The target is a DUF5348 domain-containing protein from Oscillibacter.

Target sequence: MREGILIPDMQSGRADIHFSSDDCYGGLHCGTTMDIWLNEQWVPTRIEMDSRGWFLVGVQIETLWGQRVRIRW

Starting antibody Fv, numbered sequentially along each chain: VH: EVQLVESGGGLVQPGGSLRLSCAASGFTFGITYLHWVRQAPGKGLEWVSAILTEIGVTYYADSVKGRFTISRDNSKNTLYLQMNSLRAEDTAVYYCARFRRKLGPGIVIKSVWGQGTLVTVSS VL: DIQMTQSPSSLSASVGDRVTITCQASQDIDDELNWYQQKPGKAPKLLIYDADSLETGVPSRFSGSGSGTDFTFTISSLQPEDIATYYCQQSKSKKLTFGQGTKVEIK

Predicted starting complex, target first:
Amino acid sequence: MREGILIPDMQSGRADIHFSSDDCYGGLHCGTTMDIWLNEQWVPTRIEMDSRGWFLVGVQIETLWGQRVRIRW
Amino acid sequence: EVQLVESGGGLVQPGGSLRLSCAASGFTFGITYLHWVRQAPGKGLEWVSAILTEIGVTYYADSVKGRFTISRDNSKNTLYLQMNSLRAEDTAVYYCARFRRKLGPGIVIKSVWGQGTLVTVSS
Amino acid sequence: DIQMTQSPSSLSASVGDRVTITCQASQDIDDELNWYQQKPGKAPKLLIYDADSLETGVPSRFSGSGSGTDFTFTISSLQPEDIATYYCQQSKSKKLTFGQGTKVEIK
């Protein structure tokens, strides 16, 4: 599992994970699974897209950008 | 109307420091990528750095990594570039830019550039 | 890093001529390629995004094509106001890069 920060891509409509200034996941796809850090614990989820944009399944958050996540990579 | 206005350029000696500012109007930063791009006299465009505002993740070209620091003050709607250990090859017009970005289906952020500020690094 | 190589570095053409500029990426960038126009003393202006999509307000004589590593920018009928330097720029990587530029002049 590698930790990072969930970010929008710079120009494309995809989501990505920032690991460091030199390293990103490289563009997420719908159905990609990860854990999100919420309420001092890792919560399993997956990223999907609908007509309102990207979201994490089964997770109630005001914005997904800037959230601490971890992913098998 | 969306505008970006650079300031802080000037003449500085090699090894010196300078801080550039980019004042944004017509939009609040929020979660937005902002960039510095430079152009040496008579030369092409060179991307320098980007920041994802409010979140604070940063990216740098190898030519400036370790010497330049991009930052922002969201309360002042202002982007900064702190330039340290300046070299003659850093002489350029420095542009602040927001690039076109797709936010979702049918939703885009449009490209906006400032008019640039000149930095001259010379003895 | 992804290197962008433009060709030619400069060209001269007559008003009404078809102008073609090419851009080659050092690796596959899908369609994440933009074209900018820069007139002397001015900031760059976006013309084409996603390799072939025309930005709002840009005249239809400008077009782009390609995907992967090889891209083409075309002015179908060169006008006097098109004297500028043109740059391709990839956005596949978080470290963005520009081509070296192509200076377009009127004969």
């Amino acid at each position: 599992m590698r930790e990072g920060i969930l970010i929008p891509d710079m120009q494309s409509g995809r989501a990505d994970i920032h690991f460091s200034s030199d390293d990103c996941y490289g563009g997420l796809h719908c159905g990609t699974t990860m854990d999100i850090w919420l309420n001092e614990q890792w919560v399993p989820t997956r990223i999907e897209m609908d007509s309102r944009g990207w979201f994490l399944v089964g997770v109630q958050i005001e914005t997904l950008w800037g959230q601490r996540v971890r992913i098998r990579w | 109307e969306v505008q970006l206005v650079e300031s802080g350029g000037g003449l500085v000696q090699p090894g010196g420091s300078l801080r550039l500012s980019c004042a944004a109007s017509g939009f609040t930063f929020g979660i937005t990528y902002l960039h510095w791009v430079r152009q040496a006299p008579g030369k092409g465009l060179e991307w320098v750095s980007a920041i994802l505002t409010e979140i604070g993740v940063t990216y740098y070209a190898d030519s400036v990594k370790g010497r330049f620091t991009i930052s922002r003050d969201n309360s002042k709607n202002t982007l900064y570039l702190q330039m340290n250990s300046l070299r003659a090859e850093d002489t350029a017009v420095y542009y602040c830019a927001r690039f076109r970005r797709k936010l979702g289906p049918g939703i885009v952020i449009k490209s906006v550039w400032g008019q640039g500020t000149l930095v001259t690094v010379s003895s | 890093d992804i290197q962008m190589t433009q060709s030619p570095s400069s060209l001269s053409a007559s008003v009404g001529d078809r102008v073609t500029i090419t851009c080659q990426a050092s690796q596959d960038i899908d369609d994440e390629l933009n074209w900018y126009q820069q007139k002397p003393g001015k900031a760059p202006k976006l013309l084409i995004y996603d390799a072939d999509s025309l930005e709002t307000g840009v005249p239809s004589r400008f077009s782009g094509s390609g995907s992967g590593t090889d891209f083409t920018f075309t002015i179908s009928s060169l006008q006097p106001e098109d004297i500028a330097t043109y740059y391709c720029q990839q956005s596949k990587s978080k470290k963005l890069t520009f081509g070296q530029g192509t200076k377009v002049e009127i004969k």

All structures and effects described here are computed rather than measured, and may not reflect real binding.

## Mutant 1

Think of heavy-chain Leu52 to Ile, heavy-chain Ile55 to Asn and light-chain Asn34 to Tyr together as a large predicted downgrade to binding. In the starting design, Leu52 rests against target Ile7 and Pro8, Ile55 covers target Trp65 and Gly66, and Asn34 hydrogen-bonds to target Gln11. The mutant has no reliable pose. Polar asparagine may suit the hydrophobic patch poorly, or tyrosine may crowd Gln11, but the effects cannot be separated.

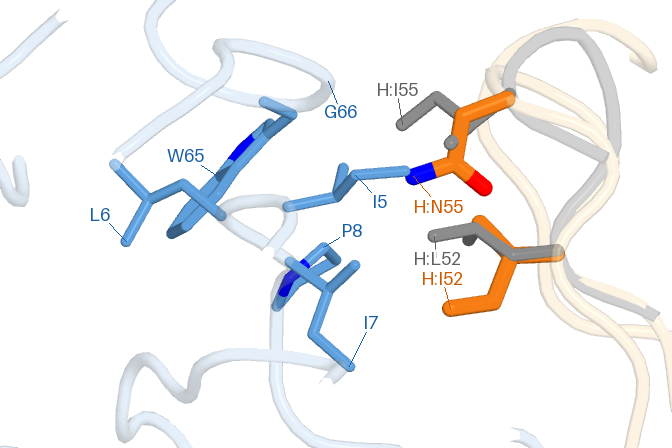
Heavy-chain Leu52 to Ile and Ile55 to Asn, overlaid on the earlier pose near target Ile7, Pro8 and Trp65, with old side chains gray, new ones orange and target residues blue. Throughout, dashed lines are the polar contacts of just the one model drawn; the text goes by what most predictions agree on, which may be fewer bonds.

## Mutant 2

Heavy-chain Tyr33 to Trp is a probable improvement against this target. Both residues, in CDR-H1, touch target Met10 and hydrogen-bond to the backbone of target Pro8. Tryptophan also reaches target Ile7 and bonds to the backbone of target Asp9, although heavy-chain Tyr59 loses touch with target Cys24. The larger ring plausibly covers more hydrophobic surface while retaining a hydrogen-bond donor. This mutant becomes the current lead.

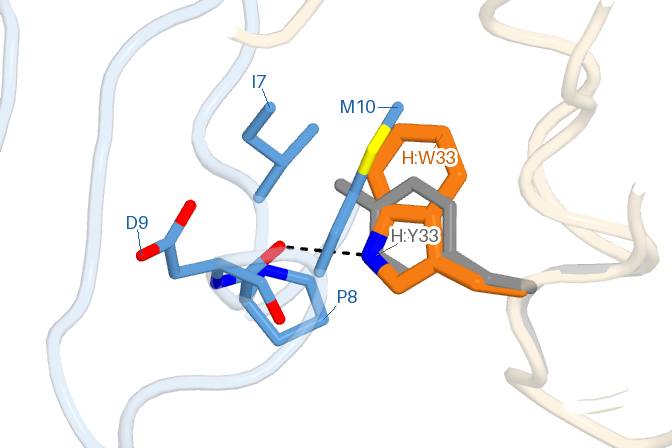
Heavy-chain Tyr33 to Trp beside target Ile7, Pro8, Asp9 and Met10.

## Mutant 3

Grafting light-chain Lys94 to Ser onto the current lead is predicted to loosen its grip greatly. This CDR-L3 lysine forms salt bridges with target Asp9 and Asp16 and lies against target Met10 and Cys24. Short, uncharged serine only grazes the latter pair, so the site appears to need reach and positive charge.

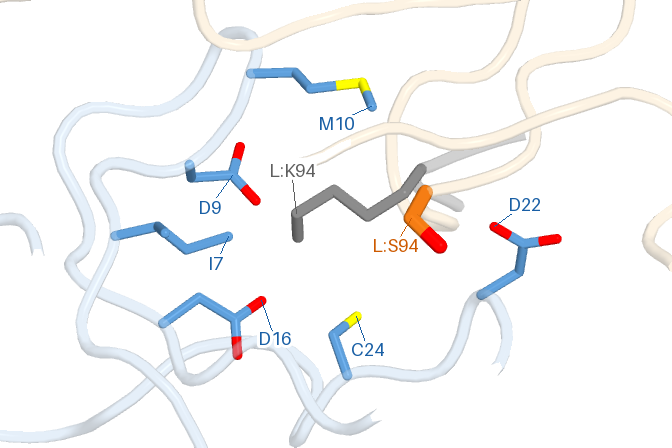
Light-chain Lys94 to Ser near target Asp9, Met10, Asp16 and Cys24.

## Mutant 4

With heavy-chain Phe99 to Ser, the binder is expected to bind far less tightly. Phe99, in CDR-H3, presses against target Gln11, and no dependable pose emerges without it. Removing the ring may leave a cavity or deprive the loop of support.

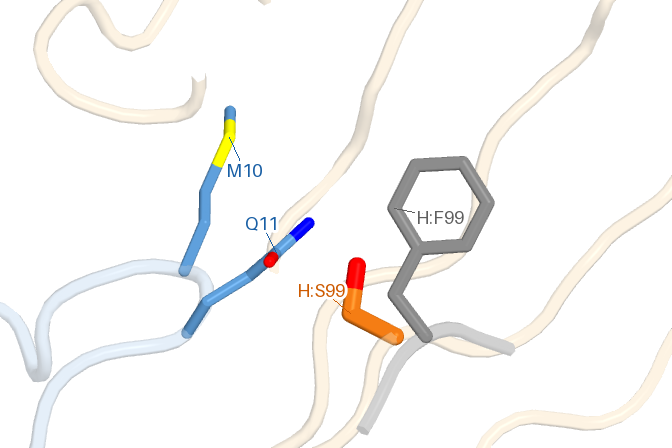
Heavy-chain Phe99 to Ser, overlaid on the earlier pose near target Met10 and Gln11.

## Mutant 5

Heavy-chain Ile31 to Asn, Ile55 to Leu and Lys102 to Met likely make a poorer binder than the current lead. Leu55 keeps the contacts with target Trp65 and Gly66. Asn31, however, loses target Pro8 and only brushes Trp65, while Met102 lacks the lysine's backbone hydrogen bond to target Gln11. Thinner hydrophobic packing may contribute, though no replacement is tested alone.

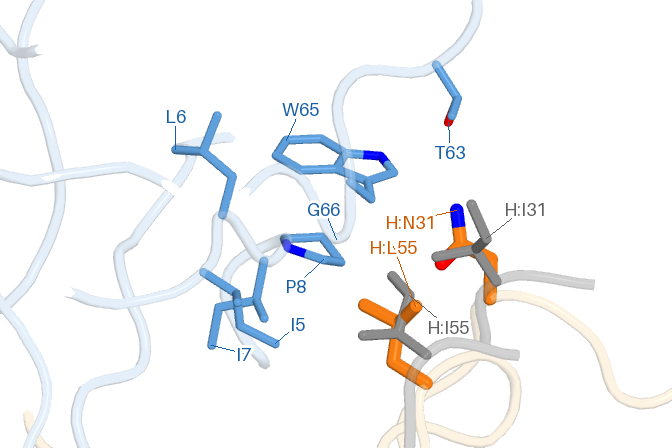
Heavy-chain Ile31 to Asn and Ile55 to Leu near target Pro8, Trp65 and Gly66.

## Mutant 6

Introduced into this binder, heavy-chain His35 to Asn is a predicted setback. The histidine ring lies against target Met10, whereas asparagine makes no lasting contact. Heavy-chain Ala50 now touches Met10, but apparently cannot make up for the missing ring.

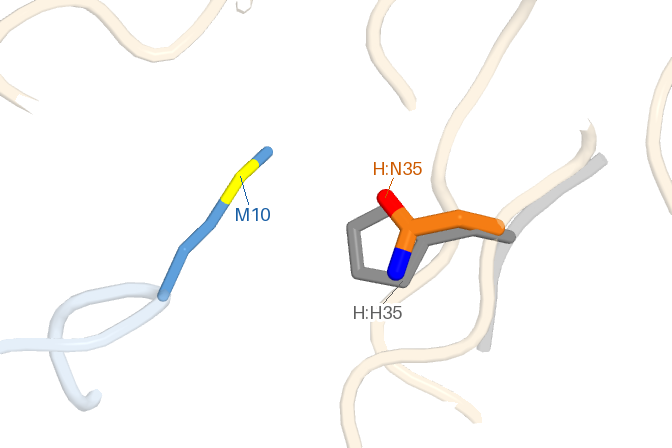
Heavy-chain His35 to Asn beside target Met10.

## Mutant 7

Think of light-chain Lys95 to Pro as a severe downgrade to predicted binding. The lysine forms a salt bridge with target Asp22, and the mutant cannot be placed reliably. Proline removes the charge and restricts the CDR-L3 backbone, and either could matter.

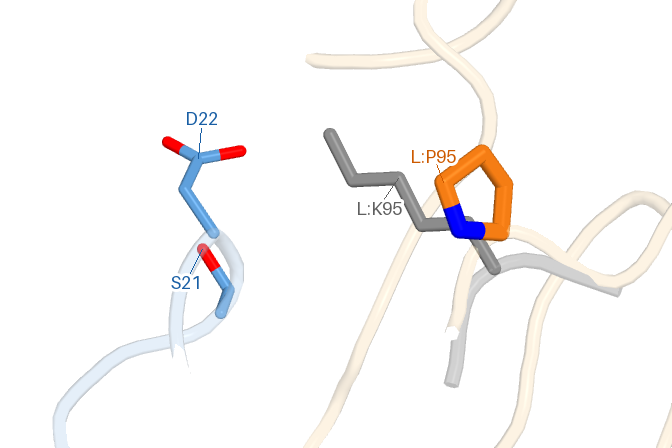
Light-chain Lys95 to Pro, overlaid on the earlier pose near target Ser21 and Asp22.

## Mutant 8

Light-chain Leu96 to Trp is probably a wash against this target. Either side chain sits against target Met10. Heavy-chain Ala50 gains contact with Met10, while heavy-chain Phe99 loses target Gln11. The position seems to tolerate a larger hydrophobic residue without profiting from it, and the current lead keeps leucine.

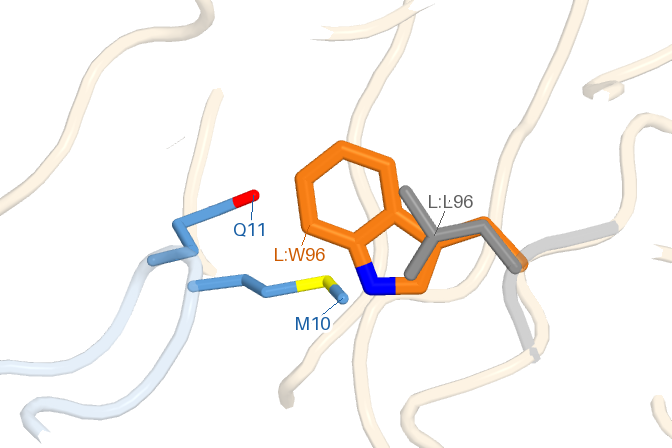
Light-chain Leu96 to Trp beside target Met10 and Gln11.

## Mutant 9

Grafting light-chain Leu96 to Lys onto the current lead sharply loosens its modelled grip. The leucine's packing against target Met10 gives way to an uncertain pose. Since tryptophan is tolerated here, the likely problem is burying a charge beside methionine.

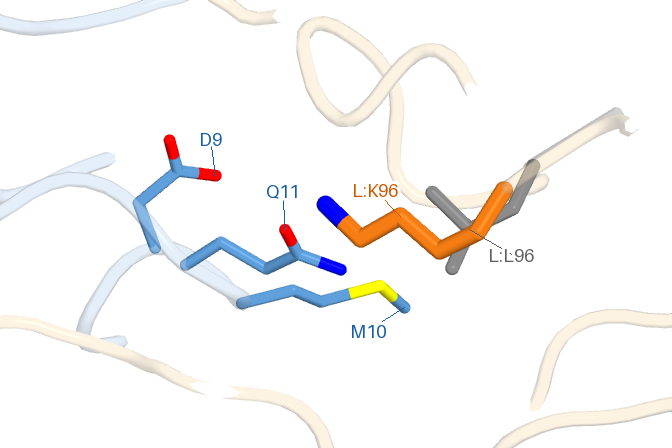
Light-chain Leu96 to Lys, overlaid on the earlier pose near target Asp9, Met10 and Gln11.

## Mutant 10

With heavy-chain Ile31 to Trp and light-chain Lys95 to Glu, the binder is expected to bind much less tightly. Trp31 trades target Pro8 for Gly66 and keeps Trp65, while heavy-chain Ile55 loses both Trp65 and Gly66. Glu95 forfeits the salt bridge to target Asp22 and may repel it. Crowding and charge reversal could each contribute, and new CDR-H3 contacts with target Asp9, Arg14 and Met49 do not compensate.

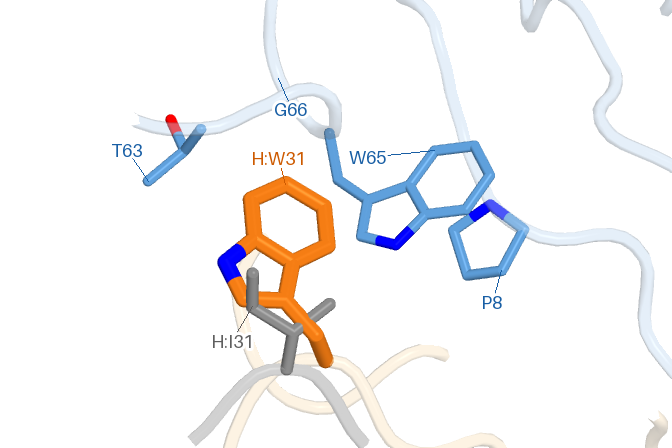
Heavy-chain Ile31 to Trp near target Pro8, Trp65 and Gly66.

## Mutant 11

Heavy-chain Lys102 to Arg with light-chain Asn34 to Glu likely leaves the binder on par with the current lead. Arg102 loses the backbone hydrogen bond to target Gln11 and only skims that loop. Glu34 still hydrogen-bonds to Gln11, and light-chain Gln89 joins in. The backbone bond may be dispensable, or its loss may be offset. Neither replacement is kept.

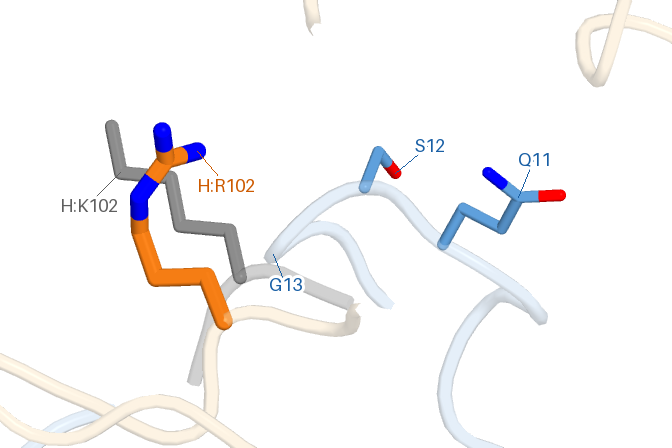
Heavy-chain Lys102 to Arg beside target Gln11, Ser12 and Gly13.

## Mutant 12

Introduced together, heavy-chain Lys102 to Leu, light-chain Ser91 to Gln and light-chain Lys95 to Arg are a predicted setback. Arg95 preserves the salt bridge to target Asp22, and Gln91 still touches target Gln11. Leu102 keeps target Gly13 but loses the backbone bond to Gln11, while light-chain Gln89 takes over from Asn34 as a partner for Gln11. Mutant 11 tolerates similar losses, so the contacts do not clearly explain this result.

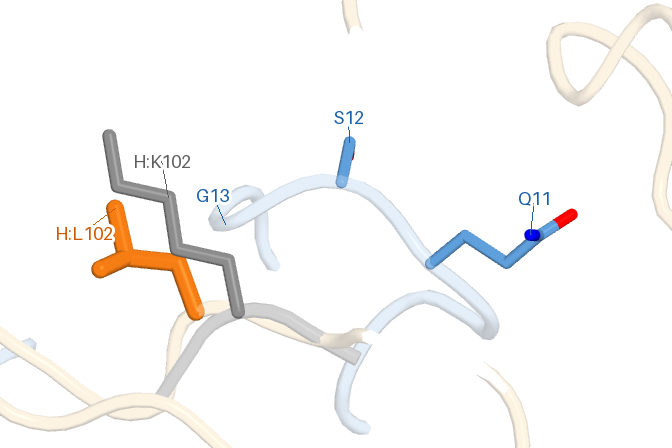
Heavy-chain Lys102 to Leu beside target Gln11, Ser12 and Gly13.

## Mutant 13

Think of heavy-chain Arg101 to Ala with light-chain Ser91 to Gly as a predicted upgrade. Ala101 gives up target Met10 but keeps Gln11, which Gly91 now only grazes. Heavy-chain Trp33 loses its bond to the backbone of target Asp9, while heavy-chain Pro105 gains target Ser51, Arg52 and Gly53. Smaller residues may let CDR-H3 settle against this second loop, though the credit belongs to the pair. Both enter the current lead.

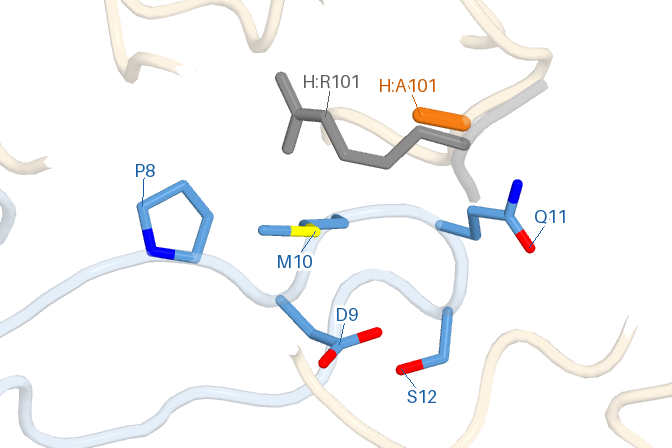
Heavy-chain Arg101 to Ala near target Met10 and Gln11.

## Mutant 14

Heavy-chain Leu52 to Lys, Val57 to Gln and Phe99 to Ile together are a probable major impairment. In the current lead, Leu52 covers target Ile7 and Pro8, Val57 meets target Ile7 and His18, and Phe99 touches target Gln11. No trustworthy pose remains. Charged or polar groups plausibly suit the Ile7 surface badly, but losing the Phe99 ring could be enough, as in mutant 4.

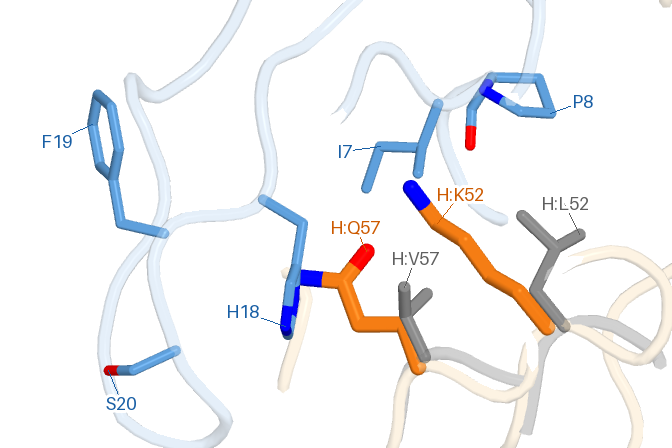
Heavy-chain Leu52 to Lys and Val57 to Gln, overlaid on the earlier pose near target Ile7, Pro8 and His18.

## Mutant 15

Grafting heavy-chain Thr32 to Ile, Thr58 to Ile and Lys102 to Pro onto the current lead is predicted to improve its grip. Position 32 still has no steady target contact, and position 58 still only brushes target His18 and Ser21. Pro102 exchanges the backbone bond to target Gln11 for packing against Ser12. Light-chain Lys94 adds packing against target Asp9, while heavy-chain Pro105 loses target Ser51 and Gly53. Proline may stiffen CDR-H3 usefully, but the contacts explain little and no replacement is isolated. All three are carried forward.

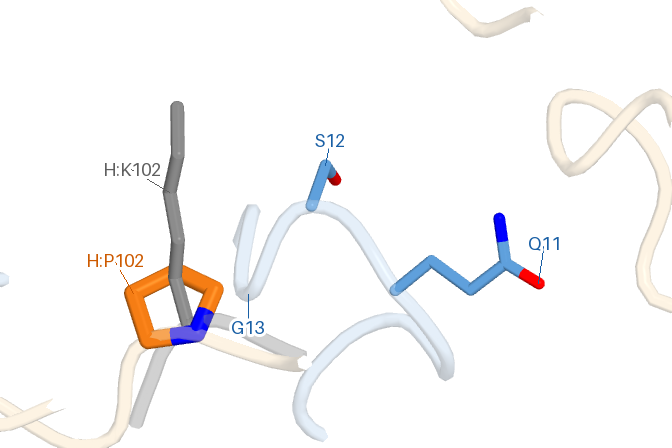
Heavy-chain Lys102 to Pro beside target Gln11, Ser12 and Gly13.

## Mutant 16

With heavy-chain Val57 to Tyr and light-chain Gln89 to Tyr, the binder is expected to bind far less tightly. Tyr57 adds target Ile5 to its contacts with Ile7 and His18. Tyr89 touches target Gln11 without the glutamine's hydrogen bond, though light-chain Asn34 regains one. Heavy-chain Trp33 loses target Ile7, and heavy-chain Ile55 loses target Trp65 and Gly66, suggesting that the added bulk displaces useful packing.

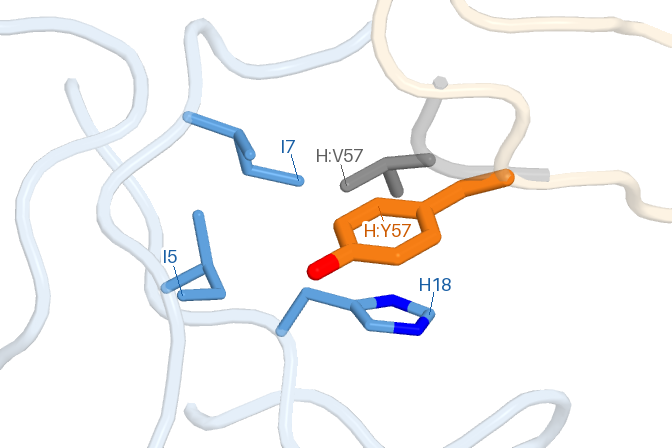
Heavy-chain Val57 to Tyr beside target Ile5, Ile7 and His18.

## What the target wants

Mutant 15 is the best design overall, with a confidently modelled interface and far better predicted binding than the start. It carries heavy-chain Ile32, Trp33, Ile58, Ala101 and Pro102, and light-chain Gly91.

Final sequence: VH: EVQLVESGGGLVQPGGSLRLSCAASGFTFGIIWLHWVRQAPGKGLEWVSAILTEIGVIYYADSVKGRFTISRDNSKNTLYLQMNSLRAEDTAVYYCARFRAPLGPGIVIKSVWGQGTLVTVSS VL: DIQMTQSPSSLSASVGDRVTITCQASQDIDDELNWYQQKPGKAPKLLIYDADSLETGVPSRFSGSGSGTDFTFTISSLQPEDIATYYCQQGKSKKLTFGQGTKVEIK

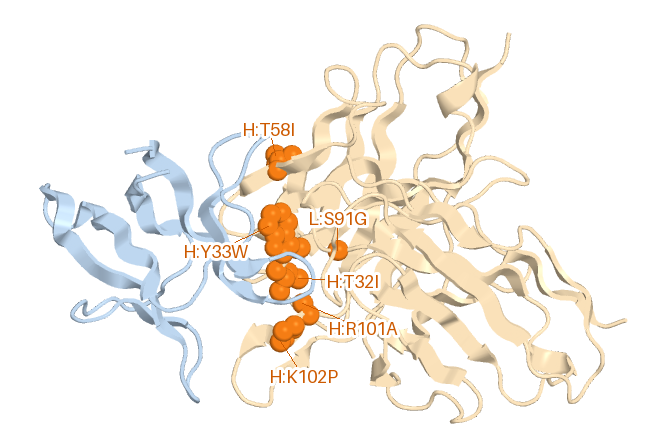
The final complex, with the target pale blue, the binder pale orange and side chains that differ from the start as orange spheres.

The predictions favor enclosing target Met10 with rings and hydrophobic side chains: heavy-chain Trp33, His35 and Tyr59, and leucine or tryptophan at light-chain 96. Beside target Gln11, they favor heavy-chain Phe99 and a hydrogen-bond partner such as light-chain Gln89. Small residues at heavy-chain 101 and light-chain 91 do well as a pair, and proline at heavy-chain 102 does well alongside Ile32 and Ile58.

Target Asp9, Asp16 and Asp22 appear to want long, positive side chains, supplied by light-chain Lys94 and Lys95. Over target Ile7, Pro8 and Trp65, moderately sized aliphatic residues at heavy-chain 31, 52, 55 and 57 look safest, although that evidence comes only from combined replacements.

The predictions argue against removing those lysines' charges, burying a charge beside Met10, shrinking heavy-chain His35 or Phe99, and putting polar or oversized residues at those aliphatic positions.